Our target is protein-N(Pi)-phosphohistidine--sugar phosphotransferase from Lactobacillaceae, possibly just one domain of it.

The target sequence is: MLEDYVKPDTVFLQLNVKNRNELFALIAKDLFKKGYVKEGFLDFLTHREDNYPTGLRLESGAVAIPHGDPKFIKKPFVAVVTLEQPIVMQRMDDSNQNLPVDELFVLGLDSGTGHIELLQTIIKLIQQGSFVDQIQATKNEEQVLQVIAETEAAEK

Our starting minibinder is: QKPFEKVIEFRNKNGIKFEIFKSDNGVKITFENPDGNEVTVIVPKKAPAKEVTEIVKKFMDEAKELVDDDDDDFLFMTVEQALLLLFYLLKQ

Here is the predicted structure of the unmutated complex.
């Protein structure tokens, strides 16, 4: 399920950025160049996160799940992002709380309602005890895909 | 039985509102359009994943019937987030 949306060229590992806006600009530019998104994706992603933060506190860390708008998506994807240093984001369940995040799953889905099982799968995987740590430790795109495939297979 | 406690609400300027509530036994989502028409679902914490998906799909279909075209963007911006939060709270 998640494995089908994560492509080798939508994996961004150990990025060195200072804040969320720098991160969003970097990945949006690359995704545009690769034909995944249309113009307007960056502005929507930024505005969306400003108003509806996506940070989730987990037992042993934190992730964020920023959302694109289907109208700016050319090819559906989930971008896997790891950072050298955490950035400050806000909690999905309390936008007044800051949350240091060093791992993100950026959603570029081509419909707002057609991907319920994918969303459920993402939440299930990130709450597996070692999944987030395993993704953070990856060194290349093949390892990311392998961790996803193995974790999804173990969940069956 | 413990009552549902509100976790968060999403509200736009047109009067559309999502509220998410949590209890020991499950998660409740309410959706209300500007006219005061409401859809509410309760997802049991122990429900099988397939049942959760079916409940969520029905909720989304009903909520969509309560918005007009001008509010479609708000619905899409908030429904995915509400679902992610629902799934997160069920696993807590």
């Amino acid at each position: 399920m998640l494995e089908d949306y994560v492509k080798p060229d939508t994996v961004f590992l150990q990025l060195n950025v200072k804040n969320r806006n720098e991160l969003f600009a970097l990945i949006a530019k690359d995704l545009f160049k690769k034909g995944y998104v249309k113009e307007g994706f960056l502005d929507f992603l930024t505005h969306r996160e400003d108003n509806y933060p996506t940070g989730l506190r987990l037992e042993s860390g934190a992730v964020a799940i920023p959302h694109g708008d289907p109208k700016f998506i050319k090819k559906p994807f989930v971008a896997v992002v790891t950072l050298e240093q955490p950035i400050v984001m806000q909690r999905m369940d309390d936008s007044n709380q800051n949350l240091p995040v060093d791992e993100l799953f950026v959603l570029g889905l081509d419909s707002g309602t057609g991907h319920i099982e994918l969303l459920q799968t993402i939440i299930k995987l990130i709450q597996q005890g070692s999944f987030v740590d395993q993704i953070q430790a990856t060194k290349n795109e093949e390892q990311v895909l392998q961790v996803i495939a193995e974790t999804e297979a173990a969940e069956k | 039985q413990k009552p549902f406690e509100k976790v968060i609400e999403f509200r736009n300027k047109n009067g559309i509102k999502f509220e998410i509530f949590k209890s020991d036994n499950g998660v409740k989502i309410t959706f209300e359009n500007p006219d005061g028409n409401e859809v509410t679902v309760i997802v049991p914490k122990k429900a099988p994943a397939k049942e959760v998906t079916e409940i969520v799909k029905k909720f989304m279909d009903e909520a969509k019937e309560l918005v007009d075209d001008d509010d479609d963007d708000f619905l899409f911006m908030t429904v995915e987030q509400a679902l992610l939060l629902l799934f997160y709270l069920l696993k807590q």

Every structure and outcome you will meet here is a computer prediction, untested by experiment.

We begin by introducing L85I into the binder, which lowers its predicted affinity. Leucine, in the binder's second helix, rests against the target's M92 and D93, while isoleucine reaches only M92. Branching closer to the backbone probably suits this spot less well. The starting design remains the current lead.

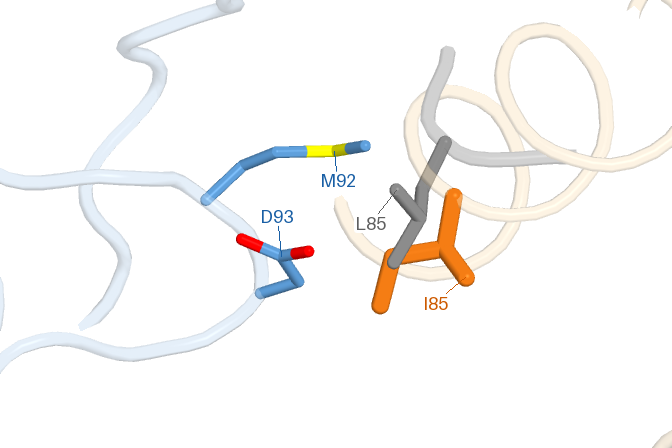
L85I beside target M92 and D93, with the old side chain gray, the new one orange and the target's residues blue. The close-ups each come from a single predicted structure, whose polar contacts are dashed; a bond that most other predictions lack is treated as absent in the text.

Swapping in F87W, on the same helix, is expected to leave us a weaker binder. Both rings lie against the target's I116, L119, Q120 and I123, but with tryptophan, binder K57, L83 and L84 each lose a hydrophobic partner. The larger ring may be nudging its neighbors out of place. We keep phenylalanine.

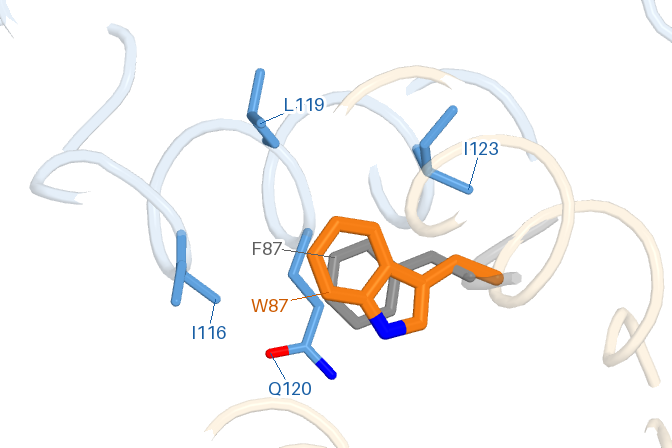
F87W with target I116, L119, Q120 and I123.

Next the binder is changed by F10L and E80F together, with no net effect on modelled binding. In the first strand, leucine touches target Y52 as phenylalanine did. At position 80, the ring keeps glutamate's contacts with target H67 and L119 and adds L109, S111 and G112, while binder Q81 loses its hydrogen bond to target R48. Gains and losses may cancel, and neither mutation is kept.

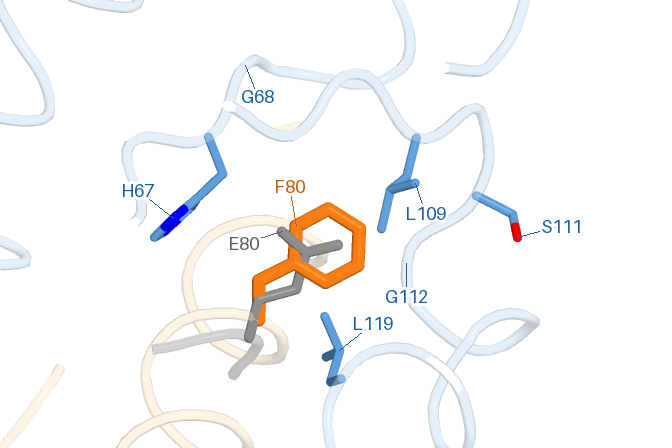
E80F with target H67, G68, L109, S111, G112 and L119.

Introducing K57F and Q81M sharply lowers predicted affinity, and no reliable bound arrangement emerges. In the current lead, K57 on the first helix touches target I116 and forms a salt bridge with E117. Binder Q81 hydrogen-bonds to target R48 and the backbone of Y52 and P53. Greasy replacements cannot supply those polar interactions, a plausible cause, though we cannot divide the blame. We discard the pair.

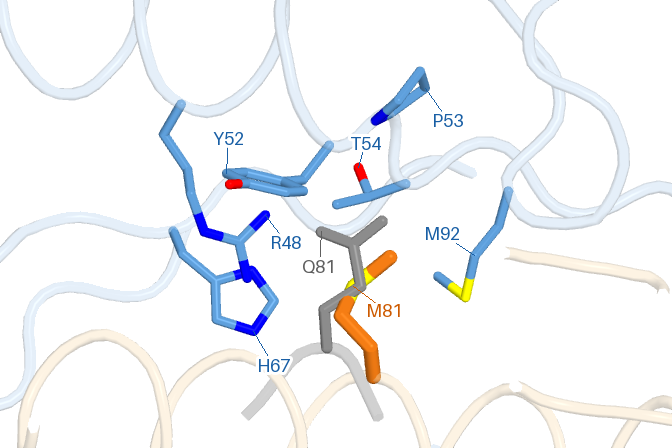
Q81M with target R48, Y52, P53, T54, H67 and M92.

With L84A and Y88R swapped in, we expect a far weaker binder, again without a trustworthy model of the complex. Binder L84 normally nestles among target I65, H67, M92, L119 and I123. Binder Y88 lies against target L56, R57 and I123 and hydrogen-bonds to the R57 backbone. Alanine would likely leave a cavity, and arginine brings charge to a largely hydrophobic patch. Both are dropped.

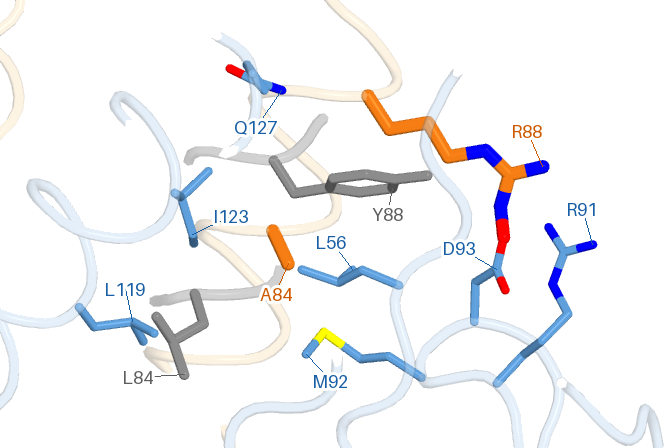
L84A and Y88R with target L56, R91, M92, D93, L119, I123 and Q127.

Now we make F87Y, and what follows is a predicted impairment. Tyrosine gains a hydrogen bond to target Q120 and still touches I123, but gives up I116 and L119. The new bond apparently does not repay the lost packing, so phenylalanine stays.

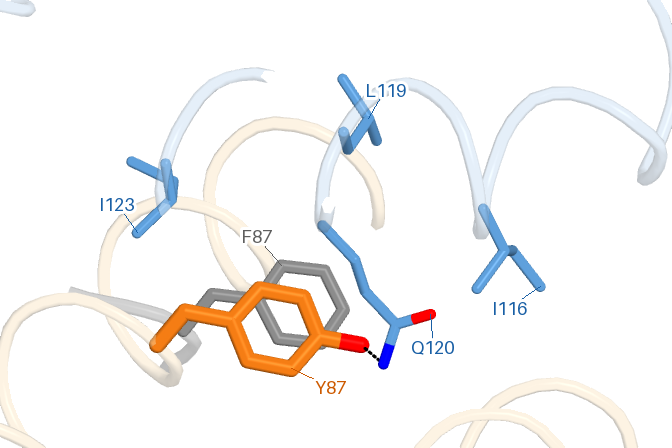
F87Y with target I116, L119, Q120 and I123.

Introducing L84F with Y88E greatly reduces computed affinity and leaves the binder's placement uncertain. Phenylalanine may be too bulky for leucine's seat around target I65 and M92, and glutamate replaces the ring against target L56 and I123 with a charge. Either could be responsible, and the current lead stands.

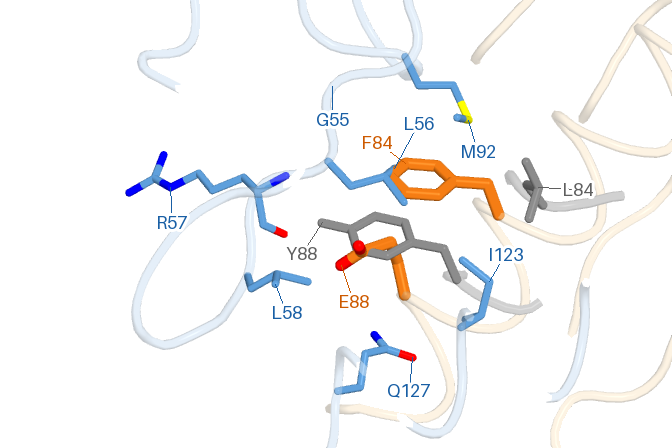
L84F and Y88E, laid onto the earlier design's pose, with target G55, L56, R57, L58, M92, I123 and Q127.

Swapping in M77V, at the start of the second helix, should leave an about equally good binder. Valine still touches target R48 and Y52, but loses methionine's contact with F44 and the backbone hydrogen bond to R48. Those seem dispensable here. With nothing gained, we keep methionine.

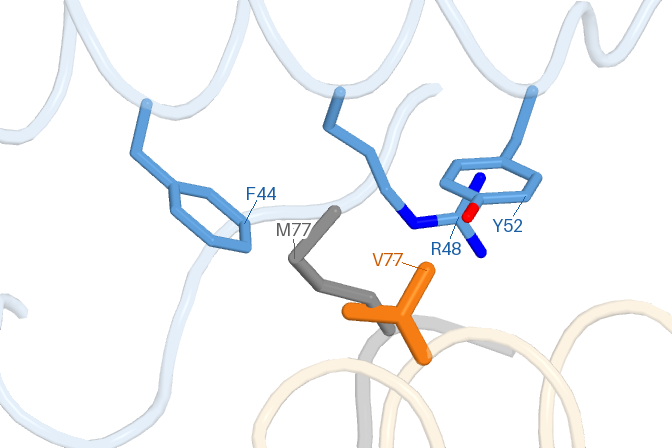
M77V with target F44, R48 and Y52.

The next step is V56L in the binder's first helix, and predicted binding is essentially unchanged. Both side chains touch only target I116, so the extra carbon finds no new partner. A backbone hydrogen bond appears between binder R11 and target Y52, without evident benefit. Valine stays.

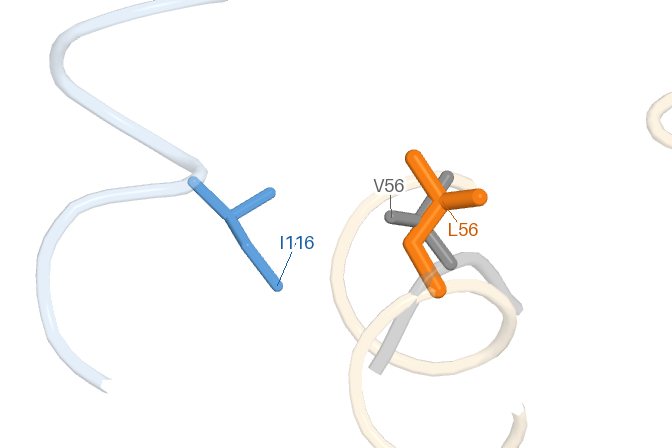
V56L with target I116.

Introducing F76S keeps predicted affinity about where it is. In the loop before the second helix, phenylalanine rests on target G112, which serine hardly grazes. Elsewhere, binder A49 gains a backbone hydrogen bond to target Q120, and binder Q81 loses its bond to target R48. The ring seems to contribute little, but we do not adopt the mutation.

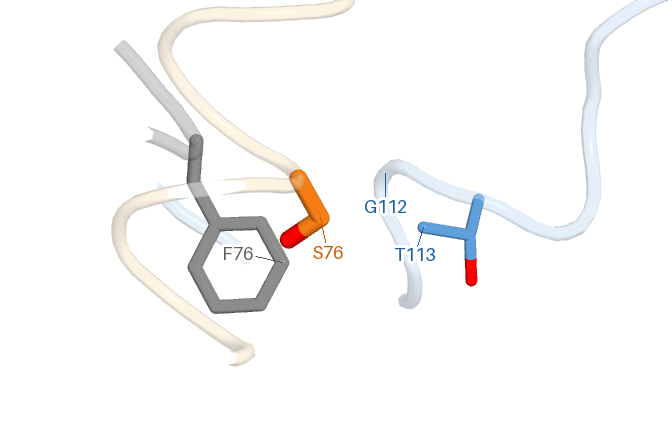
F76S with target G112 and T113.

Swapping in L83Y is predicted to leave a much weaker binder. Leucine, in the second helix, touches only target L119, whereas tyrosine adds I116 and Q120 and hydrogen-bonds to Q120. Yet binder V56 loses target I116, F87 loses L119, and Y88 loses I123. The ring probably makes its contacts at the expense of established packing. We keep leucine.

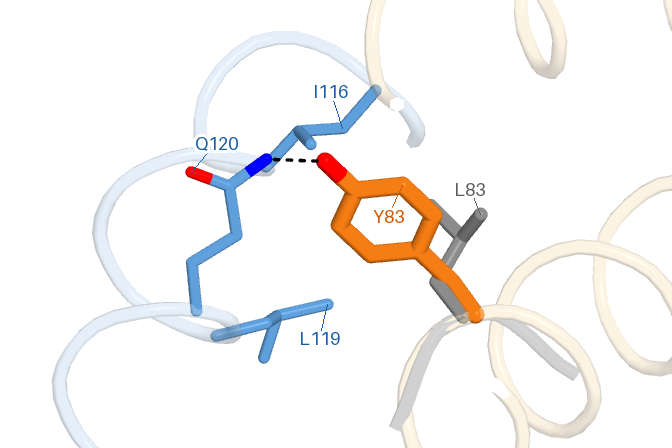
L83Y with target I116, L119 and Q120.

We now change the binder by A49D, and the result is enhanced binding in the prediction. Alanine, in the first helix, only brushes target Q120. With aspartate, this position makes a backbone hydrogen bond to Q120 and a salt bridge with target K124. That backbone bond also appeared with F76S, to no net benefit, so the charge pair is the likelier explanation. This becomes the current lead.

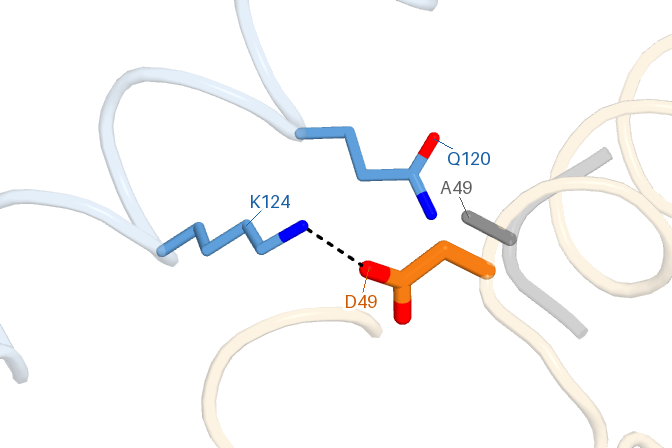
A49D with target Q120 and K124.

Introducing M77P and Q81N on top of that raises predicted affinity. In the current lead, M77 touches target F44. Proline sits against R48 and Y52 instead, preserving the backbone hydrogen bond to R48, and its rigid ring often suits the start of a helix. Asparagine gives up glutamine's packing on target R48 and M92, keeps the bonds to the Y52 and P53 backbone, and restores a hydrogen bond to R48 that the current lead lacks. We cannot credit either mutation alone, and both go forward.

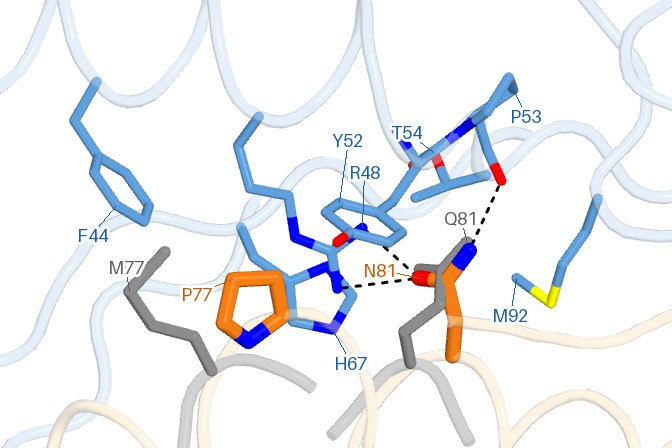
Q81N and M77P with target F44, R48, Y52, P53, T54, H67 and M92.

Swapping in P77I and L85R should leave a far weaker binder. Isoleucine touches target F44 but loses proline's hold on R48 and Y52, and binder T78 also leaves Y52. Arginine hydrogen-bonds to the backbone of target M92 but loses D93, forming no salt bridge with it. The helix may have shifted, though we cannot say which mutation drives that. Neither is kept.

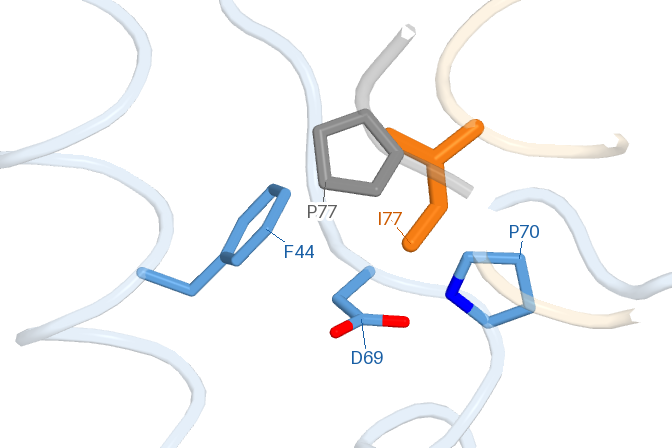
P77I, with the old binder laid onto the new pose, beside target F44, D69 and P70.

Then the binder is changed by E80D, and computed binding improves. Glutamate in the current lead only touches target H67. The shorter aspartate hydrogen-bonds to both H67 and H115 and also contacts L119, while binder D72 gains a hydrogen bond to target T113. Shortening the side chain seems to place its carboxylate better between the histidines. We keep it.

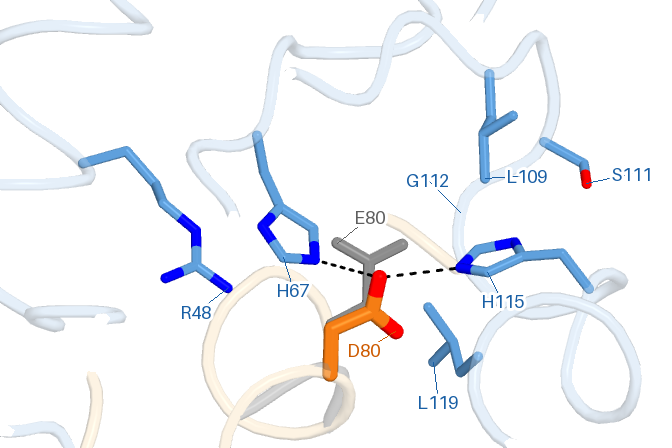
E80D with target R48, H67, L109, S111, G112, H115 and L119.

That gives us the best design overall, carrying A49D, M77P, E80D and Q81N. It has a confidently modelled interface and is predicted to bind far better than the start.

Its sequence is: QKPFEKVIEFRNKNGIKFEIFKSDNGVKITFENPDGNEVTVIVPKKAPDKEVTEIVKKFMDEAKELVDDDDDDFLFPTVDNALLLLFYLLKQ

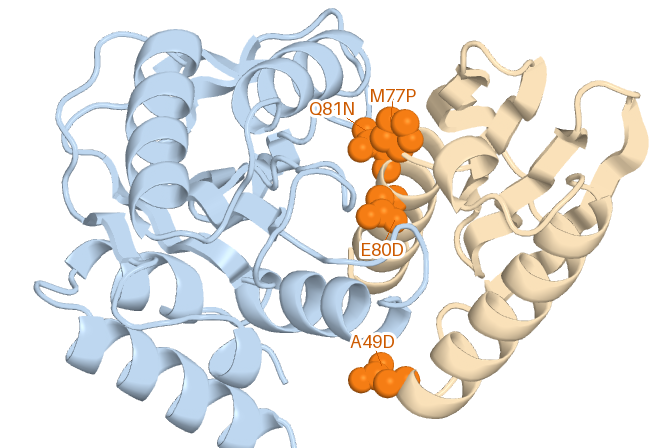
The final complex, with the target pale blue, the binder pale orange and side chains that differ from the start as orange spheres.

So what does this target want? The predictions favor a closely fitted hydrophobic face on the binder's second helix. That means leucine at 83 against target L119, leucine at 85 near M92 and D93, and phenylalanine at 87 across I116, L119, Q120 and I123. Binder L84 and Y88 complete that face and look worth preserving, although they were only changed together.

Around it, the predictions favor short polar side chains: aspartate at binder 49 for target K124, aspartate at 80 for H67 and H115, and asparagine at 81, paired with proline at 77, for R48 and the Y52 and P53 backbone. Binder positions 10, 56 and 76 appear more forgiving.

They disfavor larger side chains at 83 and 87, isoleucine at 85, and the combinations that put charge at 85 or 88 or make 57 and 81 hydrophobic. In these models, a new contact is of little use if it costs the packing already there.